# Nanobody swaps against an acyl carrier protein

The target is an acyl carrier protein from Magnetococcales.

Target sequence: MMNNHRDRIVTFLKTVLRPSASLDQLQDHDNLVQTGYIDSLAMLEIVAFLESEFAVDFSESGVNPVDLESVDAMLALLARHQAASASH

Starting nanobody, numbered sequentially along the chain: QVQLVESGGGLVQAGGSLRLSCAASRSLSSFWAIGWYRQAPGKQRELVADILSGGITNYADSVKGRFTIARDNAKNTAYLQMNSLKPEDTAVYYCNALPQDNIRGALWGQGTQVTVSS

Computed backbone of the complex, before any changes:
């Protein structure tokens, strides 16, 4: 379940990270912003991807950039949203 | 309401310089990122340069060494200094800002035309 989400996120990140990014060495805990792998455009594309791929809606709750700075952070963000959706 | 107002565009000869300004209606510290995108006719909008809240700057490869992004927090204004301009730099340039606590709420200016004649 989380491995499936992880694989989908990593596959998408390969399409939006800066060309200088070394995707073979990317660890799930790496800070993608401080490494220079993600610019502001990539961040917007990541938000759109998470909304579409995982059926989450950030239009009301917003999304804090710290929750998108690593694969691990994105996975934690999704887990929180799925728990919140279950209590609807 | 938050506004971004671009200025400084125009017509310039190749090799020349322009400085774009983006005046924000609120403190730049309220943004996680501020920067410029551009769109030429028949092309997709592309990121030109940005500054992230931690001070990291990013530039498109095609402008590195020629363009410099900076900000003046006292004036709530970001700047794009464009030197050694080439005809391929011709585009509409848009200021963009991402709010610090909610990057989902991206803000865009109306755009300013930059035309570089050969």
């Amino acid at each position: 379940m989380m491995n499936n989400h992880r694989d989908r996120i990593v596959t998408f990140l390969k399409t939006v990270l800066r060309p200088s990014a070394s995707l073979d060495q990317l660890q799930d805990h790496d800070n993608l912003v401080q490494t220079g792998y993600i610019d502001s455009l990539a961040m917007l594309e990541i938000v759109a991807f998470l909304e579409s791929e995982f059926a989450v809606d950030f239009s009301e709750s917003g999304v804090n950039p710290v929750d998108l700075e690593s694969v691990d952070a994105m996975l934690a963000l999704l887990a929180r949203h799925q728990a919140a959706s279950a209590s609807h | 309401q938050v506004q971004l107002v671009e200025s400084g565009g125009g017509l310039v000869q190749a090799g020349g310089s322009l400085r774009l300004s983006c005046a924000a209606s609120r403190s730049l510290s309220s943004f996680w990122a501020i920067g410029w995108y551009r769109q030429a006719p028949g092309k997709q909008r592309e990121l030109v340069a940005d500054i992230l809240s931690g001070g990291i700057t990013n530039y498109a490869d095609s402008v590195k060494g020629r363009f410099t992004i900076a900000r003046d927090n006292a004036k709530n204004t970001a700047y794009l200094q464009m030197n050694s301009l080439k005809p391929e730099d011709t585009a509409v340039y848009y200021c963009n800002a991402l709010p610090q606590d909610n990057i989902r709420g991206a803000l865009w200016g109306q755009g300013t035309q930059v035309t570089v004649s050969s």

All structures, and all verdicts on whether a swap helped, hurt or preserved binding, came from computation rather than measurement.

## Trial 1: I103F

In the starting nanobody, the first reference, CDR3 residue I103 packed against target M43, V47, P65 and L68 and formed a backbone hydrogen bond with V63. With phenylalanine there, predicted affinity fell sharply. The ring lay against target V47, F58, G62 and V63, without the backbone bond, suggesting that it fitted isoleucine's hydrophobic niche poorly.

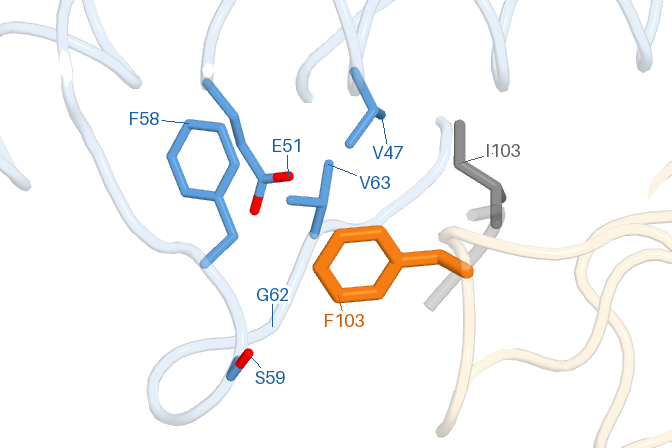
I103F near target V47, F58 and V63, with the old binder overlaid on the new pose (old side chain gray, new orange, target residues blue). In every panel, a dashed line is a polar contact in that particular model; the description keeps to bonds found in a majority of the models.

## Trial 2: N58S

N58, in CDR2, rested against target D39. Serine left predicted affinity about level. It only grazed target R18 and D39, so asparagine's packing probably contributed little.

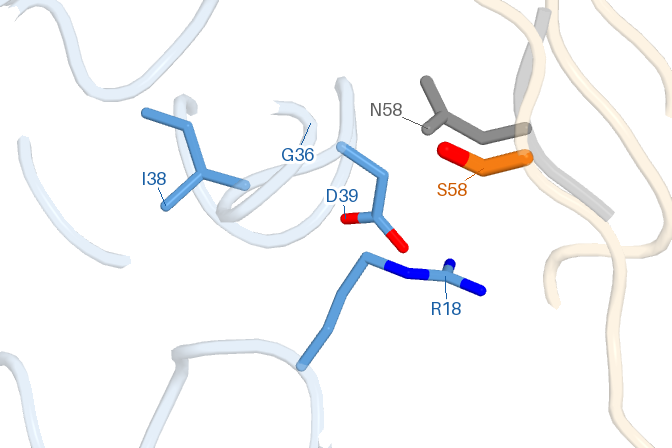
N58S near target R18 and D39.

## Trial 3: R104G

CDR3's R104 formed a salt bridge with target E51 and packed against F58 and S59. Removing its side chain made little difference in silico. Glycine merely skimmed target V47 and V63. The bridge appeared dispensable, perhaps because water competes well for such charges.

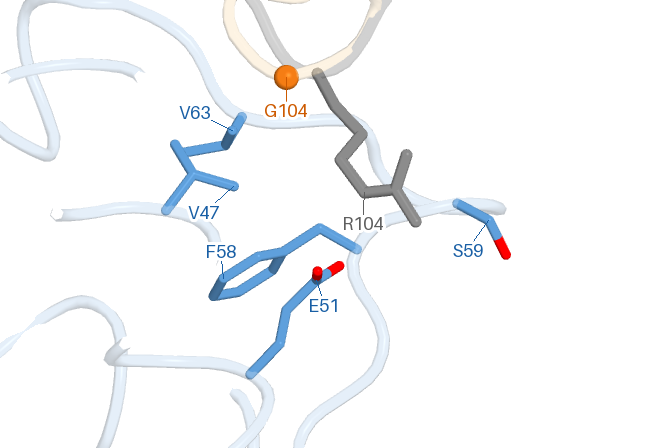
R104G near target E51, F58 and S59.

## Trial 4: D50T

D50, in CDR2, hydrogen-bonded to both the side chain and backbone of target S40. Threonine was predicted to destabilize the complex severely, and no reliable pose emerged. Its short, branched side chain probably could not replace a carboxylate accepting both bonds.

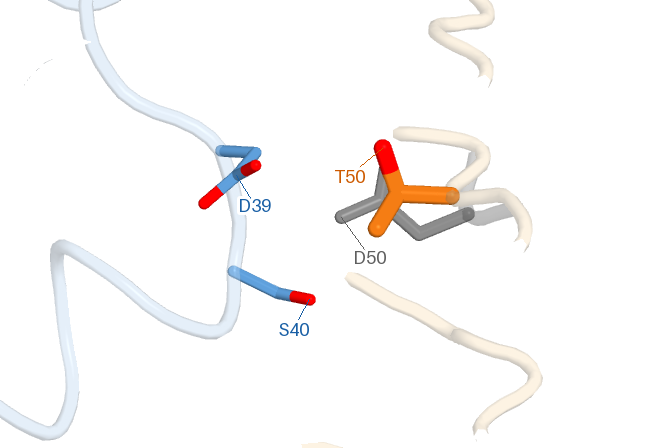
D50T near target D39 and S40, with the variant overlaid on the earlier pose.

## Trial 5: I103L

Leucine replaced the CDR3 isoleucine that lay against target M43, V47, P65 and L68. Predicted affinity held steady. L103 lost target L68 but kept the other packing and the backbone bond to V63, so a similarly sized aliphatic residue seemed sufficient.

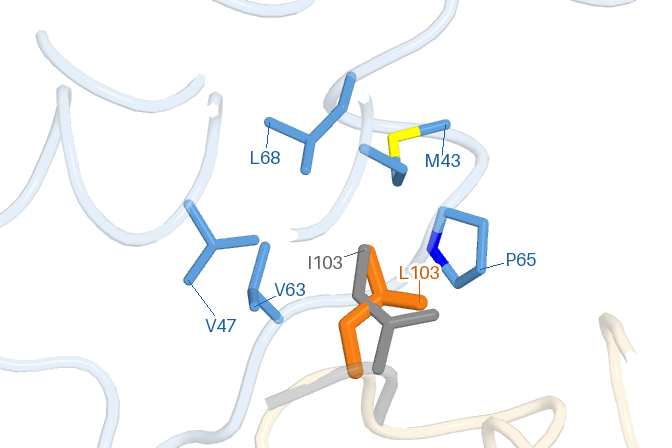
I103L near target M43, V47, P65 and L68.

## Trial 6: Y59I

CDR2's Y59 hydrogen-bonded to target R18 through its own backbone. The isoleucine variant matched the reference in silico. It barely reached target R18, suggesting that neither the bond nor the ring mattered much.

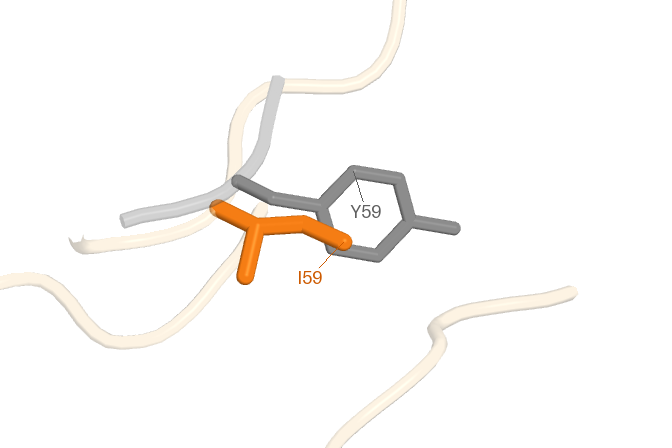
Y59I, with no target residue close enough to draw.

## Trial 7: N102Y + I103R

In CDR3, N102 touched target G62 and hydrogen-bonded to the V63 backbone, while I103 occupied the hydrophobic niche. The double variant was far less likely to bind, by the model. The pose shifted: Y102 met target V47, E51 and F58, and R103 formed salt bridges with E51 and D57. These pairings apparently could not repay the lost hydrophobic fit, though neither swap was isolated.

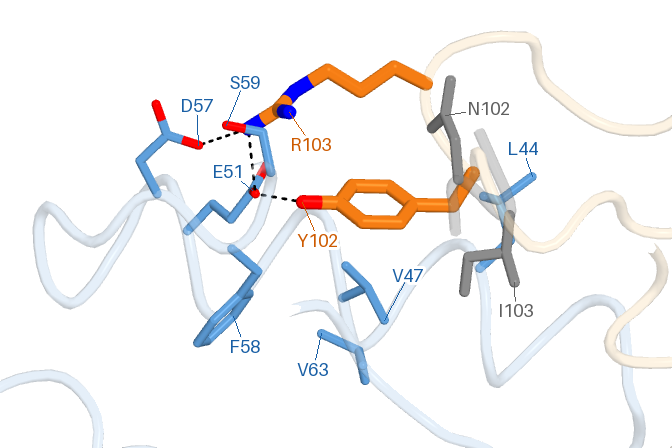
N102Y + I103R near target V47, E51, D57 and F58, with the old binder overlaid on the new pose.

## Trial 8: D50G + R104H

These swaps replaced the binder's D50, bonded to target S40, and R104, paired with target E51. Predicted affinity dropped steeply, and the model could not place the nanobody with confidence. Since R104 had proved dispensable, losing the aspartate was the likelier cause.

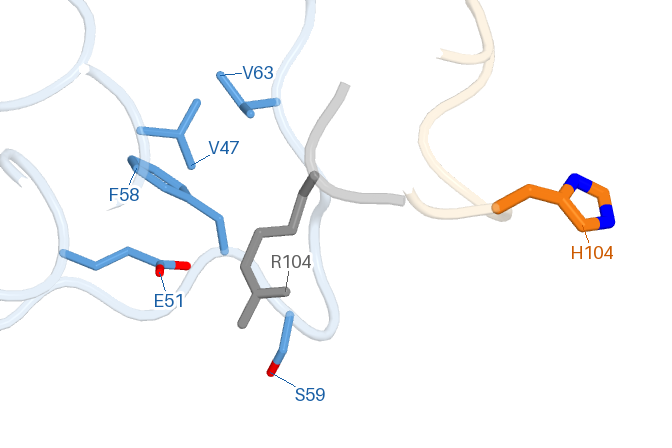
R104H near target E51, F58 and S59, with the variant overlaid on the earlier pose.

## Trial 9: L52I

L52, in CDR2, lightly brushed target V33, I38 and S40. Isoleucine neither stabilized nor destabilized the modelled complex appreciably. It brushed the same residues, as might be expected of an isomer in a loose contact.

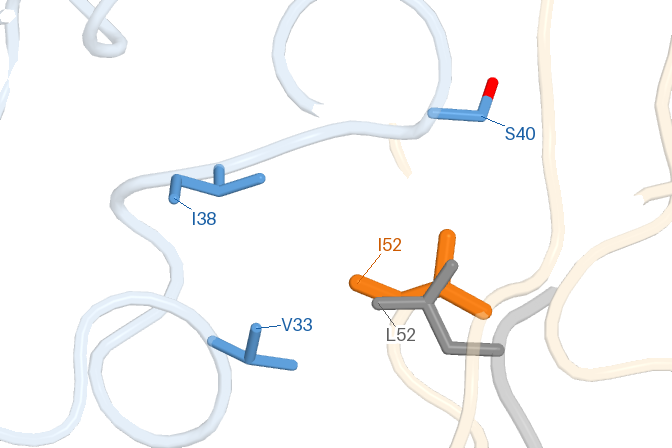
L52I near target V33, I38 and S40.

## Trial 10: W32L + N58Q

CDR1's W32 packed against target V33, S40, M43 and P65, and CDR2's N58 against target D39. This pair underperformed badly in silico and gave no trustworthy pose. Leucine may have been too small to cover tryptophan's broad footprint, but the two swaps' effects could not be separated.

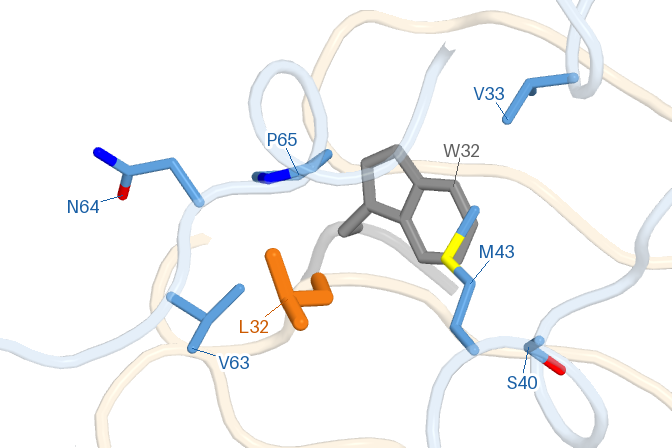
W32L near target V33, S40, M43 and P65.

## Trial 11: D50N + I103Y

The binder's D50 held target S40, and I103 sat against target M43, V47, P65 and L68. Swapping both was predicted to destabilize the complex greatly, leaving its geometry uncertain. Either could explain this: asparagine lacks aspartate's charge, and tyrosine resembles the poorly tolerated phenylalanine.

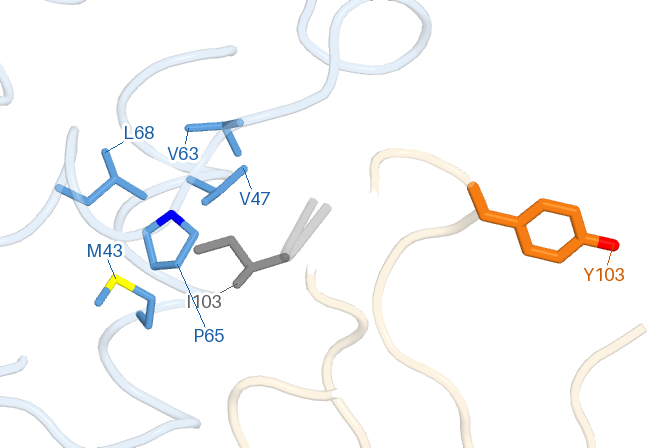
I103Y near target M43, V47 and P65, with the variant overlaid on the earlier pose.

## Trial 12: Y59E

Glutamate replaced the CDR2 tyrosine whose backbone bonded to target R18. Predicted affinity was essentially unchanged. E59 made no lasting target contact, even with that positively charged arginine, so this side chain probably lay outside the working interface.

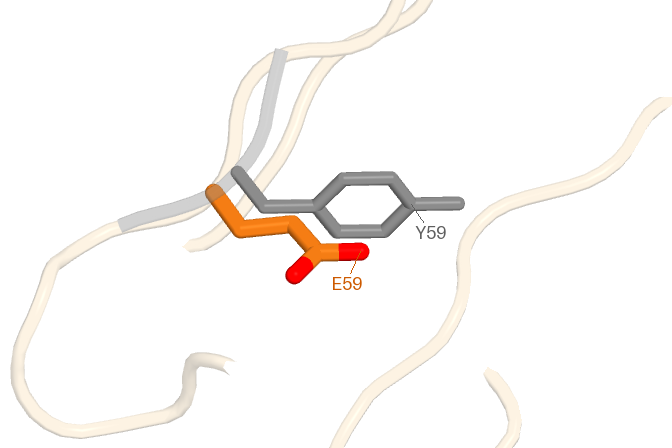
Y59E, with no target residue near enough to show.

## Trial 13: N102M

CDR3's polar N102 contacted target G62 and the V63 backbone. With methionine, predicted affinity rose, and this design became the reference. The pose shifted, and M102 packed against target L44, V47, V63, N64, P65 and L68, forming a backbone hydrogen bond with V63. Its flexible, nonpolar chain probably suited this hydrophobic surface, taking over much of I103's former role. Binder L52 also settled against target V33.

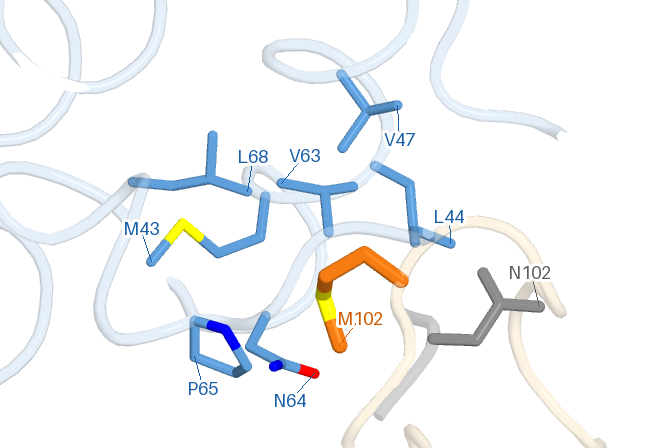
N102M near target L44, V47, P65 and L68, with the old binder overlaid on the new pose.

## Trial 14: Q100R + G105R

In CDR3, Q100 skirted target V63, N64 and P65, and G105 skirted target L44. The two arginines underperformed in silico. Neither gained a firm contact, while binder M102 lost its packing on target V47 and its bond to V63. The added bulk or charge may have disturbed the loop.

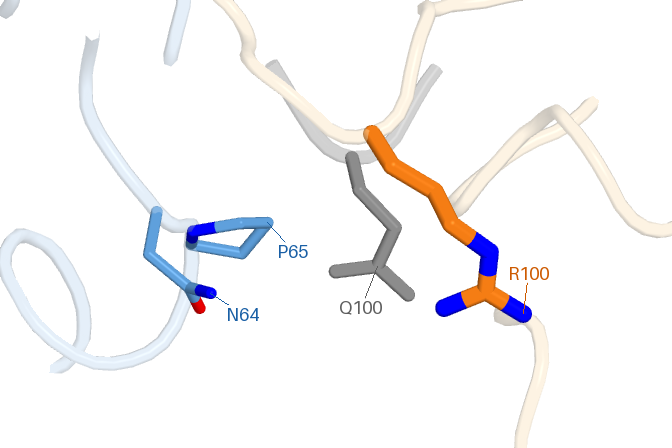
Q100R near target N64 and P65.

## Trial 15: A33Y

CDR1's A33 made only glancing contact with target S40. Tyrosine left the nanobody much less likely to bind, by the model, with no dependable pose. The large ring probably crowded the serine held by binder D50.

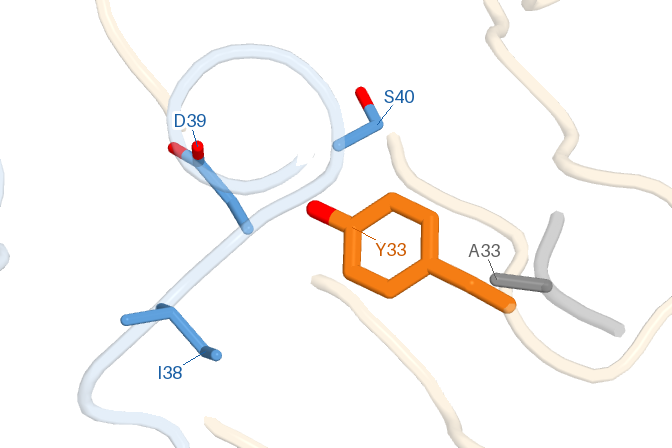
A33Y near target I38, D39 and S40.

## Trial 16: N58Q + Q100Y

CDR2's N58 now hydrogen-bonded to the backbone of target V33, while CDR3's Q100 grazed target V63, N64 and P65. Together the swaps were predicted to stabilize the complex, and both joined M102 in the new reference. The longer Q58 packed against and hydrogen-bonded to target R18, whereas Y100 remained peripheral. The arginine contact was a plausible source of the gain, but neither swap was tested alone.

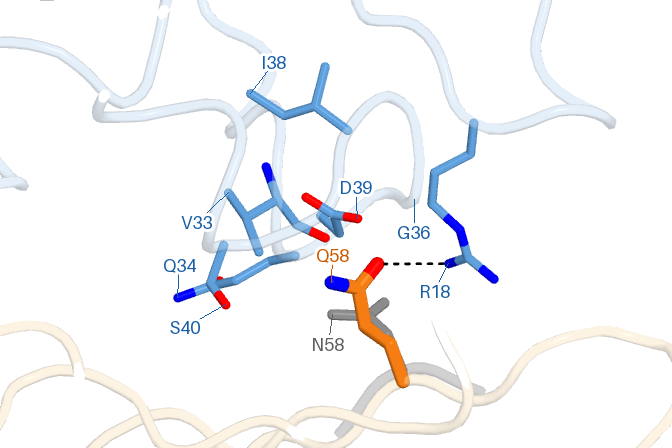
N58Q near target R18, V33 and D39.

## Trial 17: L52G + M102F

CDR2's L52 leaned on target V33, and CDR3's M102 lay among target M43, L44, V47, V63, P65 and L68. Predicted affinity plunged, and no convincing pose was found. Glycine gave up a hydrophobic side chain, and a rigid ring may have fitted worse than methionine; either could have been responsible.

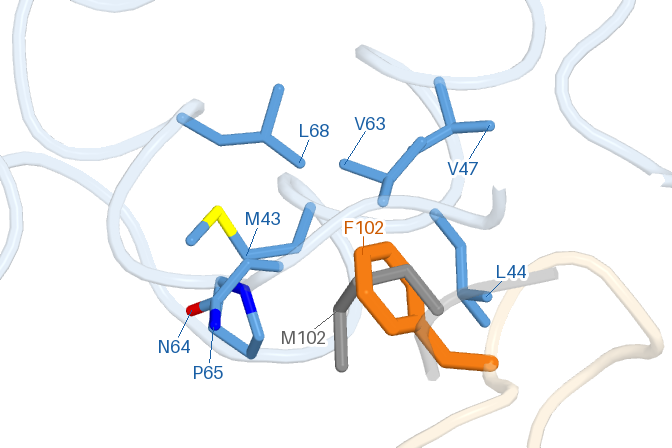
M102F near target M43, L44, V47 and L68.

## Trial 18: Y59T + Y100W

The binder's Y59 bonded through its backbone to target R18, and Y100 hovered beside target V63, N64 and P65. The variant performed on a par with the reference in silico. T59 kept the bond, which needs no particular side chain. W100 packed against target P65, apparently adding little.

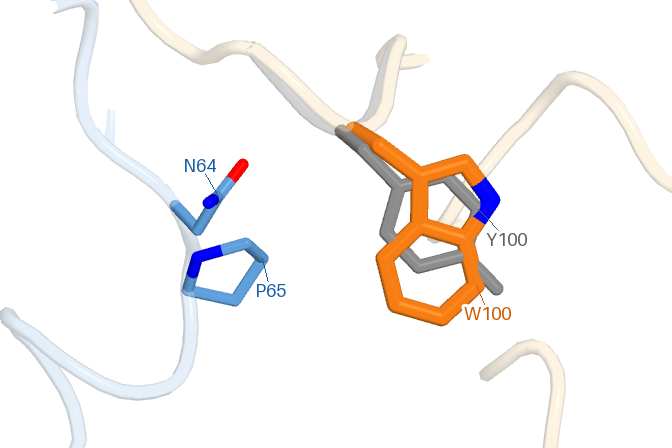
Y100W near target N64 and P65.

## Trial 19: D101P + M102N

In CDR3, D101 and M102 both hydrogen-bonded to the backbone of target V63, and M102 filled the hydrophobic niche. The swaps were predicted to destabilize the complex markedly. P101 only skimmed target L44, V47 and V63, and N102 scarcely reached L44. Losing both bonds and the methionine packing probably explained this, and proline may also have distorted the loop.

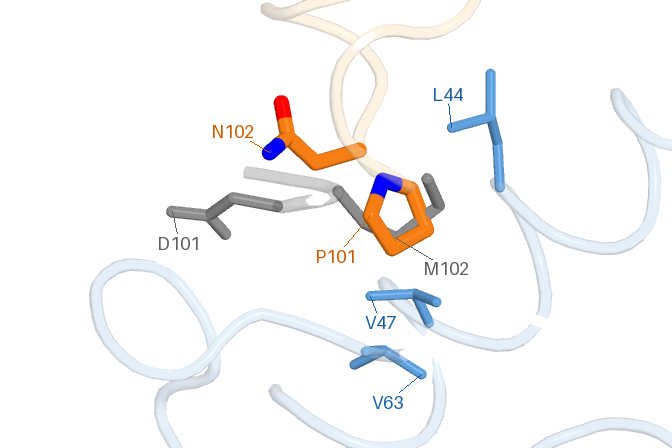
D101P + M102N near target L44, V47 and V63, with the old binder overlaid on the new pose.

## The best design

The reference from trial 16, carrying N58Q + Q100Y + N102M, was best overall. It far outperformed the starting nanobody in silico, and its interface was predicted with confidence.

Final sequence: QVQLVESGGGLVQAGGSLRLSCAASRSLSSFWAIGWYRQAPGKQRELVADILSGGITQYADSVKGRFTIARDNAKNTAYLQMNSLKPEDTAVYYCNALPYDMIRGALWGQGTQVTVSS

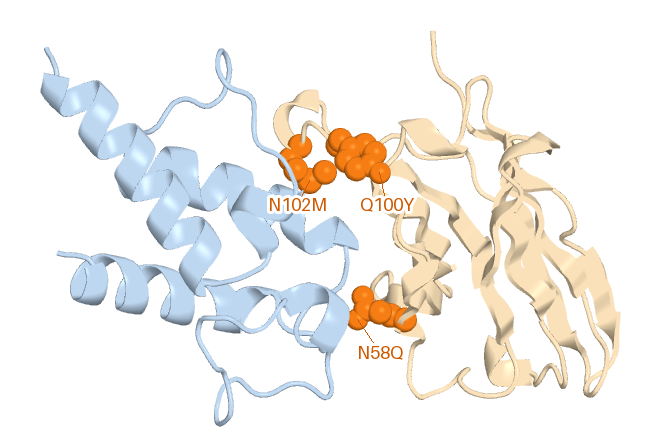
The final complex, with the target pale blue, the binder pale orange and side chains that differ from the start as orange spheres.

## What this target wants from a binder

The predictions favor two main anchors. One is aspartate at binder position 50, hydrogen-bonded to target S40, with a small neighbor at binder position 33. The other is flexible, nonpolar methionine at binder position 102, set among target M43, L44, V47, V63, P65 and L68, with binder D101 and M102 bonding to the V63 backbone.

Around these, they favor keeping the binder's broad W32 against target S40, M43 and P65, and aliphatic residues at binder positions 52 and 103. Binder Q58, reaching target R18, and Y100 were favored as a pair. Binder Y37, L47, L98 and W108 added packing around target D39 and L41 but were never varied. Binder position 59 was permissive, and the salt bridge from 104 was unnecessary.

On the binder, the predictions argue against replacing D50, putting a large ring at 33, or using phenylalanine at 103. Evidence from paired swaps also cautions against shrinking W32, placing aromatics at 102, proline at 101, or extra arginines in CDR3.